Researcher: An isoleucine on one of the target's helices lies right against the nanobody's CDR2. The target is a methyltransferase family protein from Actinomycetota, possibly just one domain.

Target: MNRRQSYVRRIRSSIAANLQVASGAVKPPVLNTELRRRVGGLWDEMGQIQIDFLIDHGLEPSSYFLDFGCGVMRAGRHIVRYLDEGHYCGVDIDESMIIGGAAQLTEDKLSSKNARLRVSREIDVNFGNPFDFAIAQSVFTHLPINTIWHCLSNISEVLAPDGVFYATFFRGPEGAERFAPIQQPCLEGRVSVRTFADENPYHYSPMDFARMCENLPLEIEDIGDWGHPRGQQMMAFKRT

Starting nanobody: EVQLVESGGGLVQAGGSLRLSCVASGINLYQNIIAWYRQPPGNERDWVATIFRDSTLYADSVKGRFTVSRDNAKNTLYLQMNSLEPEDTATYYCWDFNNDIWGQGTLVTVSS

Folding the sequences together gives this model.
């Protein structure tokens, strides 16, 4: 199985697990936004944390924004609500994520925001405009290093001058101790995630990202802890 | 006023093909989430396929046999049904998720 096919299967498995919790509705699971809301209380909390972080770091309604791995819009809907019409762009590799996300925005009365949602089967993030900000939340945690490197290369080409790409990751050590599994810290009452250097879900060090960016027009900043309930930390990649 | 009108139903032999149409007025089919459903005689409506812009999704029972397409200039949605089986016998509806509007349906009968 190649890396793109593995990435697609991991994303589809996440959707299937979330949408199978409540069956029997007339609507297909992909269009059942109530089911997603009932399952995803943590996800709504994370969406608020995400938009607060972005606003604190300079996101304005007039900003052009790329949501890389937008999923079914549990977090992204808060960004859509904040931004001006047509300023949100979201990509996901799975058509069911895009359709589910569109259904979420419709149910939230956000259709007039004209969010630009697209399936990106080849890590294509070009919507024809540069982005002031971009985010990948809980995306790099599922990707091997060479796939992350490819994503950074493509995103660097679509960031505006001084634009910033934020990505969450699980932190791991730099040296050989990285190959031991890590039980990641989390908020009290949450299930801790066990991460690995060489299988999904992955952990990475800041030096891993620094090496990927050596020949890209990106400078990194280790933001670190940003209040994520399951211990994911934030890395910033600023277009140079 | 939003209206969806299905057509193209009829009697077909097993293994045959039909193409259904759903003509919309009062909405832009490209901008909305539109689905095909079917209701077998005496049964509940079953989801068949959904289209949103350039994204499509199919029920497992029809994957590889049915294809949804859209003609934006005619504001018309199509369901191409190939390799039809008697179990495909149903009234087929298009549904606009955004407005919760159903068409009146078109009957497809697949004989053995």
């Amino acid at each position: 199985m190649n890396r793109r096919q593995s990435y697609v299967r991991r994303i589809r498995s996440s959707i299937a697990a979330n949408l199978q919790v409540a069956s029997g509705a007339v609507k297909p699971p992909v269009l059942n936004t109530e089911l997603r809301r009932r399952v995803g209380g943590l996800w709504d909390e994370m969406g608020q944390i995400q938009i607060d972080f972005l606003i604190d770091h300079g996101l304005e309604p007039s900003s052009y924004f790329l949501d890389f791995g937008c999923g079914v819009m549990r977090a992204g809907r808060h960004i859509v609500r904040y931004l001006d019409e047509g300023h949100y762009c979201g990509v996901d590799i799975d058509e069911s994520m895009i359709i589910g996300g569109a259904a979420q925005l419709t149910e939230d009365k956000l259709s007039s925001k004209n969010a630009r949602l697209r399936v990106s089967r080849e890590i294509d993030v070009n919507f024809g405009n540069p982005f002031d900000f971009a985010i990948a939340q809980s995306v790099f945690t599922h990707l091997p290093i060479n796939t992350i490197w490819h994503c950074l290369s493509n995103i660097s080409e679509v960031l505006a001058p001084d634009g910033v790409f934020y990505a969450t990751f699980f932190r791991g050590p730099e040296g050989a101790e990285r190959f031991a599994p890590i039980q990641q810290p989390c908020l009290e009452g949450r299930v801790s995630v066990r991460t690995f250097a060489d299988e999904n879900p992955y952990h990475y060090s800041p030096m891993d990202f620094a090496r990927m960016c050596e020949n890209l027009p990106l400078e990194i900043e280790d933001i670190g802890d940003w209040g994520h309930p399951r211990g994911q930390q934030m890395m910033a990649f600023k277009r140079t | 006023e939003v209206q969806l009108v299905e057509s193209g139903g009829g009697l077909v032999q097993a293994g045959g093909s039909l193409r259904l149409s759903c003509v919309a007025s009062g909405i832009n089919l490209y901008q909305n989430i539109i689905a095909w459903y079917r209701q077998p005689p005496g049964n509940e409506r079953d989801w068949v396929a959904t289209i949103f812009r350039d994204s499509t999704l199919y029920a497992d029972s029809v994957k590889g046999r049915f294809t949804v397409s859209r003609d934006n200039a005619k504001n018309t949605l199509y369901l191409q049904m190939n390799s039809l089986e008697p179990e495909d016998t149903a009234t087929y509806y298009c549904w606009d998720f955004n407005n919760d509007i159903w068409g009146q349906g078109t009957l497809v009968t697949v004989s053995s």

What surrounds that residue?

Modeller: It is I99, numbering each chain sequentially rather than by an antibody scheme. Its helix continues through A102, A103 and T106, with L117 on a nearby strand. All structures and binding changes here are computed, and no measurement confirms them.

Researcher: Is I33M+F52Y+L57Y predicted to strengthen or weaken binding?

Modeller: To weaken it greatly. At the start, the binder's I33, F52 and L57 line the target helix between S96 and A103. Longer or bulkier replacements may crowd it, but the mutant has no reliable placement to show that.

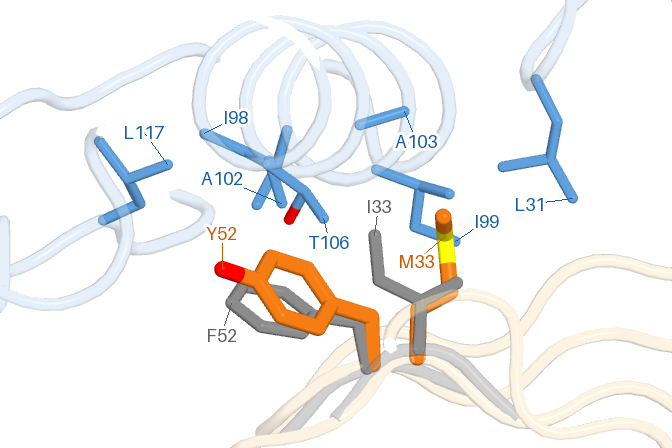
I33M and F52Y overlaid on the earlier pose near target I99, A102 and A103, with old side chains gray, new ones orange and target residues blue. The close-ups each come from a single predicted structure, whose polar contacts are dashed; the text counts only contacts that most of the models share.

Researcher: Is I33L+R53E+S55T a gain, a loss or neutral?

Modeller: A large predicted loss, with no convincing pose. The binder's R53 hydrogen-bonds to the backbone of target A115. Glutamate cannot donate such a bond, a plausible cause, though all three substitutions are suspects.

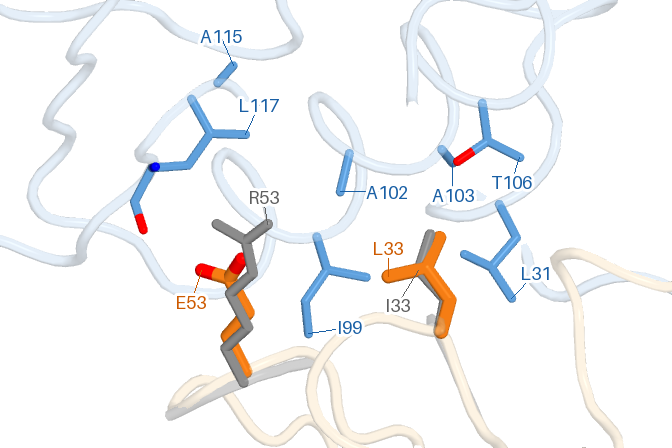
I33L and R53E overlaid on the earlier pose near target A102, A103 and A115.

Researcher: How would Q31L+I33L+R53Q change engagement with the target?

Modeller: It strengthens predicted engagement and becomes the running best. The binder's L31 reaches target N114, where glutamine had no steady contact, and L33 keeps the packing on both helix alanines. Q53 bonds to the target backbone at L117 as well as A115, perhaps because an amide both donates and accepts. The pose shifts, bringing binder F52 onto target L117 and binder N98 into a hydrogen bond with target S111. No substitution earns the credit alone.

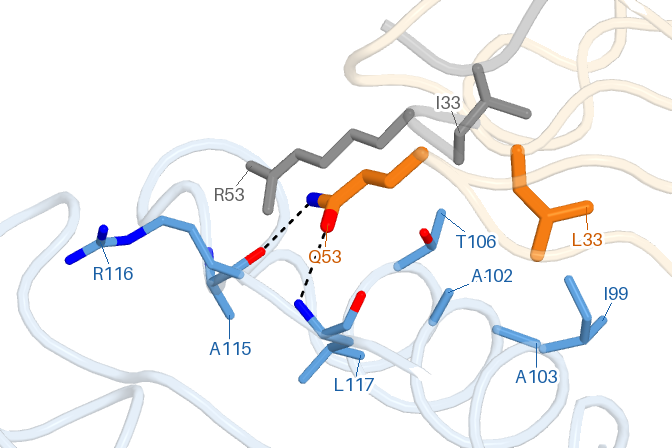
I33L and R53Q beside target A102, A103, A115 and L117.

Researcher: With L33I+F52V+S55E, does the running best still hold on as well?

Modeller: No, it is predicted to hold far less well, and its placement is uncertain. Valine probably cannot span target A102 and L117 as the F52 ring does, and glutamate brings charge toward the target's I98 and acidic E95.

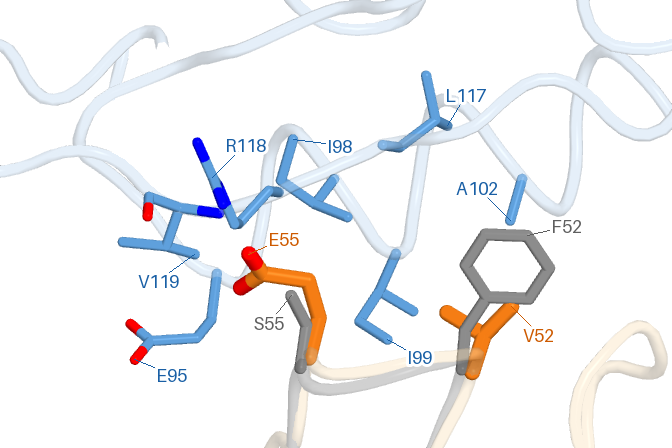
S55E and F52V overlaid on the earlier pose near target E95, I98, A102 and L117.

Researcher: What is the forecast for complex formation with L33V+S55P+F97L?

Modeller: It is predicted to be strongly disfavoured, without a dependable pose. Valine shortens the side chain covering the target's alanines, proline constrains CDR2, and leucine replaces a ring resting on target A103, T106 and E107. Their effects cannot be separated.

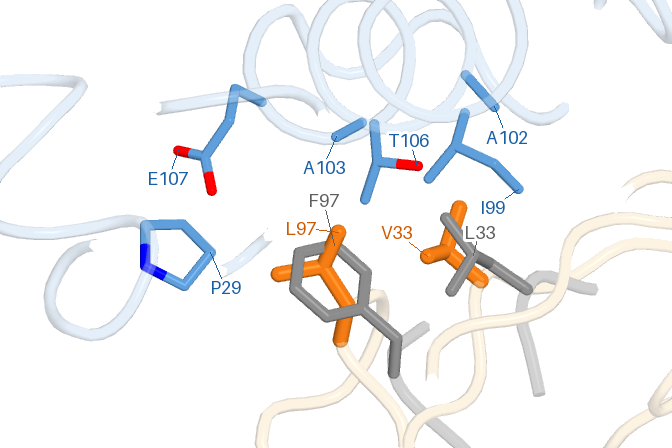
F97L and L33V near target A102, A103, T106 and E107.

Researcher: Should L31Y+Q53I+N98H strengthen or weaken binding?

Modeller: The prediction is much weaker binding, with no settled arrangement. Isoleucine cannot make Q53's side-chain bonds to the target backbone, and histidine may not reproduce N98's bond to target S111.

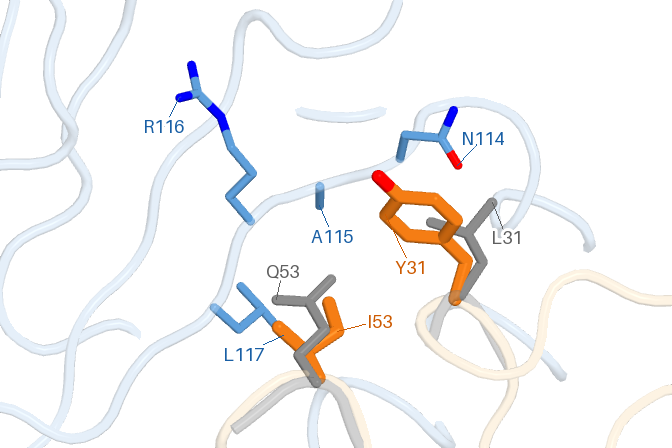
L31Y and Q53I overlaid on the earlier pose near target N114, A115 and L117.

Researcher: How would you label T50Y+Q53F+T56K: gain, loss or neutral?

Modeller: As a heavy predicted loss. No trustworthy pose emerges. The binder again gives up its amide at 53, and tyrosine may be too large where T50 meets target I99. Binder T56 only grazes target E95, so it has little to lose.

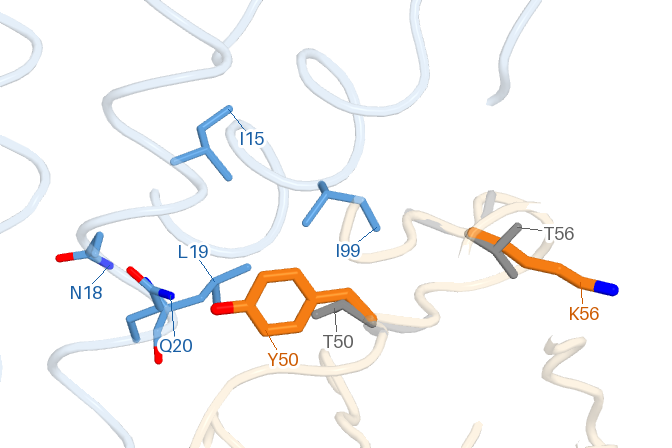
T50Y and T56K overlaid on the earlier pose near target L19 and I99.

Researcher: What does S55R alone do to engagement?

Modeller: It sharply weakens predicted engagement, leaving no credible pose, and here the responsibility is clear. The binder's small S55 sits against target I98, where a long, charged arginine probably finds neither room nor a suitable partner.

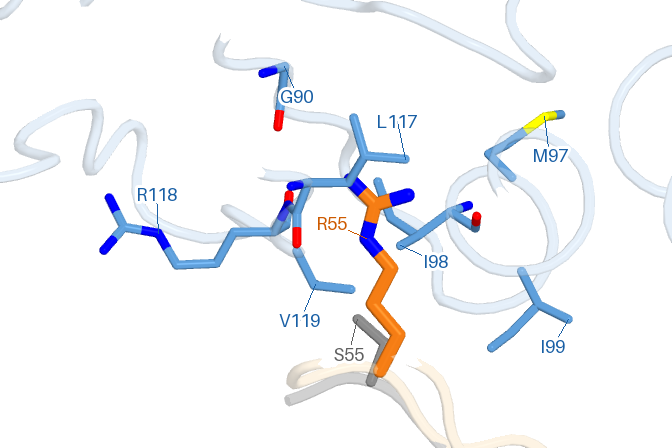
S55R overlaid on the earlier pose near target I98, I99 and V119.

Researcher: Does the F97A mutant hold on as well as the running best?

Modeller: Yes, and better, by prediction, so it takes over. The ring's packing on target A103, T106 and E107 disappears, and alanine just brushes T106. The nanobody resettles, with its W47 meeting target S23 and its N98 switching its hydrogen bond from target S111 to T106. The ring may have obstructed a better fit despite its contacts.

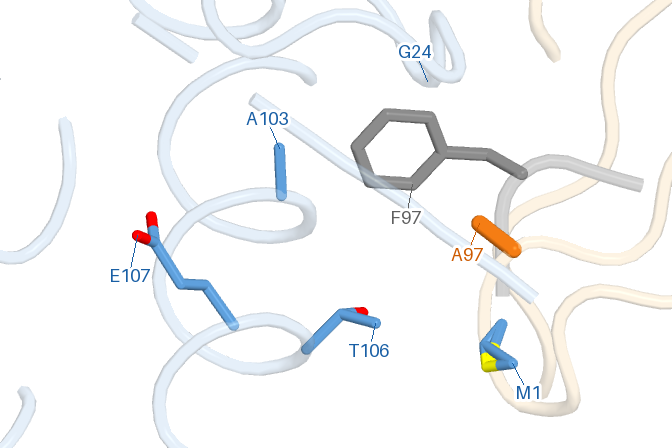
F97A beside target A103, T106 and E107.

Researcher: What is expected for complex formation with L31F+I34M+N99S?

Modeller: It is predicted to be favoured, giving a new running best. The binder's F31 rests on target N114 as leucine did, perhaps offering a broader surface, while its residues 34 and 99 make no steady contact before or after. In the shifted pose, binder N98 returns to target S111, and binder W47 and L57 leave target S23 and S96. These contacts do not clearly explain the gain.

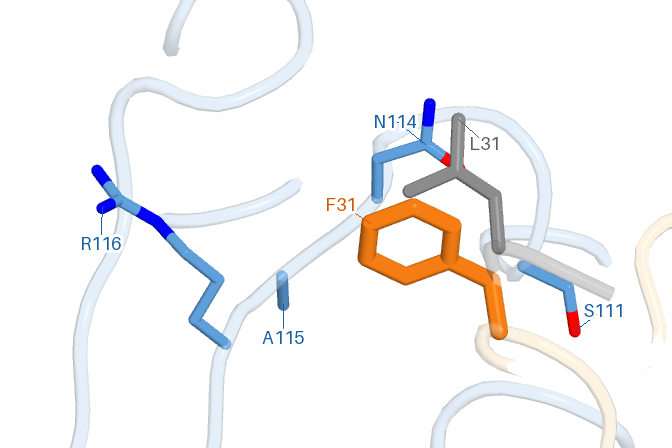
L31F near target S111, N114 and R116.

Researcher: Is binding predicted to be stronger or weaker with F31W+I51T+S55R?

Modeller: Far weaker, and the mutant cannot be placed with confidence. The binder's S55 now nestles against target E95, I98 and I99. Arginine there was already harmful alone, so this says little about the other two substitutions.

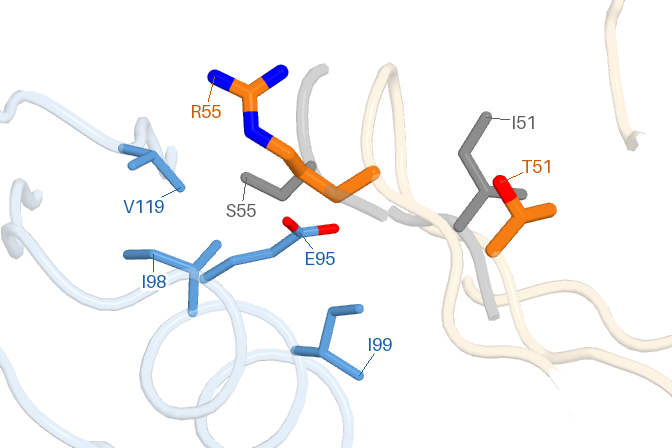
S55R and I51T near target E95, I98 and I99.

Researcher: Gain, loss or neutral for F31Q+S55R+D100Q?

Modeller: A large predicted loss, again without a reliable pose. Arginine at 55 is the likeliest cause, though the binder also loses its ring on target N114 and the acidic D100 beside target K27.

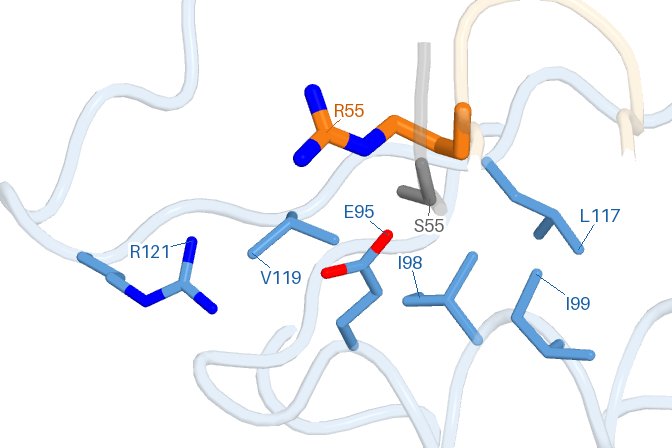
S55R near target E95, I98, I99 and V119.

Researcher: How does engagement respond to F52Y+A97N+N98S?

Modeller: Predicted engagement is much weaker, although a shifted pose survives. The binder's Y52 keeps the ring's packing and adds a hydrogen bond to the backbone of target A115, and N97 bonds to target T106. However, the shorter S98 loses the bond to target S111. New hydrogen bonds may not repay the cost of taking polar groups out of water.

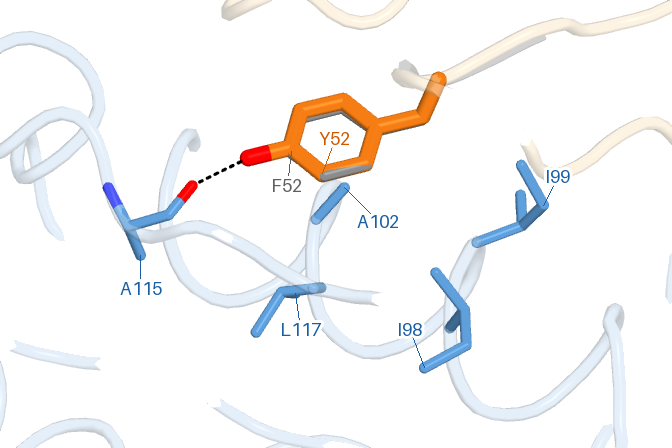
F52Y beside target A102, A115 and L117.

Researcher: Does F31Q+F52R+Q53L keep its hold on the target?

Modeller: No, the predicted hold is far poorer, with no clear pose. Arginine brings charge to the nonpolar patch at target A102 and L117, leucine cannot replace Q53's hydrogen bonds, and the ring on target N114 is gone. Any of these could contribute.

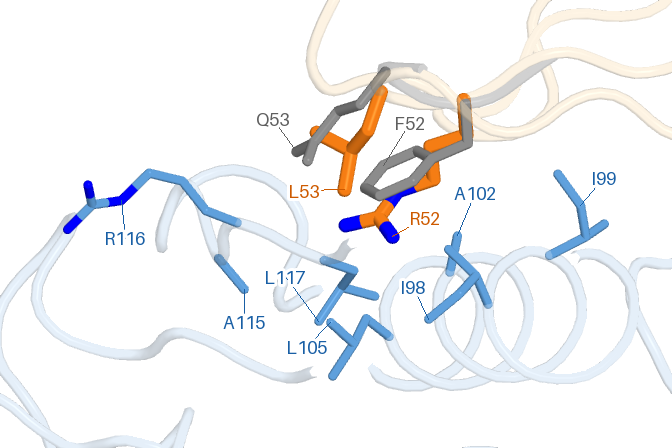
F52R and Q53L overlaid on the earlier pose near target A102, A115 and L117.

Researcher: And the outlook for complex formation with L33I+S55V+A97L?

Modeller: It is predicted to be strongly disfavoured. In a shifted pose, the binder's I33 loses leucine's contact with target I99, while V55 adds target V119 and L97 presses on target T106. The contacts hardly explain so large a drop, though extra bulk at 55 and 97 may unseat the nanobody.

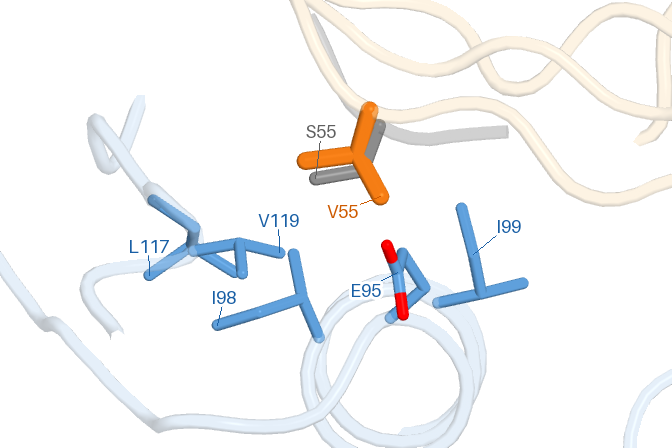
S55V beside target E95, I98, I99 and V119.

Researcher: Which design comes out on top?

Modeller: The one carrying Q31F+I33L+I34M+R53Q+F97A+N99S, with a confidently modelled interface and far better predicted binding than the start.

Final nanobody: EVQLVESGGGLVQAGGSLRLSCVASGINLYFNLMAWYRQPPGNERDWVATIFQDSTLYADSVKGRFTVSRDNAKNTLYLQMNSLEPEDTATYYCWDANSDIWGQGTLVTVSS

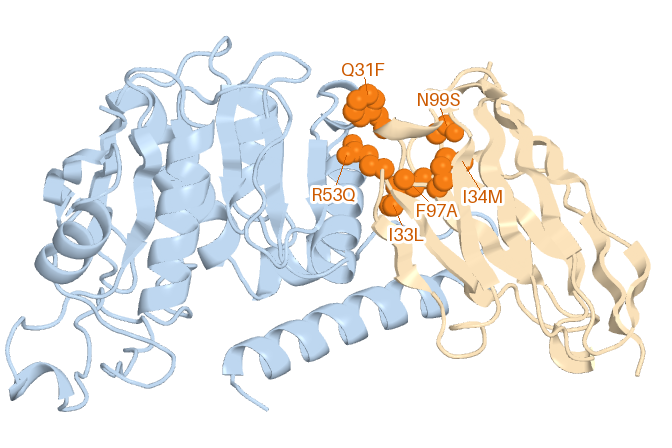
The final complex, target pale blue and binder pale orange, with side chains that differ from the start as orange spheres.

Researcher: So what does this target want from a binder?

Modeller: The predictions favour nonpolar cover for its helix and neighbouring strand: leucine at binder position 33 over I99, A102 and A103, and phenylalanine at 52 across A102 and L117. They favour glutamine at 53 for the target's A115 and L117 backbone, asparagine at 98 for its S111, and phenylalanine at 31 on its N114. The framework contributes too, with binder Y37, R45, W47 and W102 meeting the target between L19 and P28.

Small side chains are favoured at binder positions 55 and 97, serine and alanine respectively. The clearest things to avoid are arginine at 55 and phenylalanine at 97, each compared on its own. Acidic or hydrophobic residues at 53 and replacements for F52 also look unfavourable, though they only appear alongside other substitutions.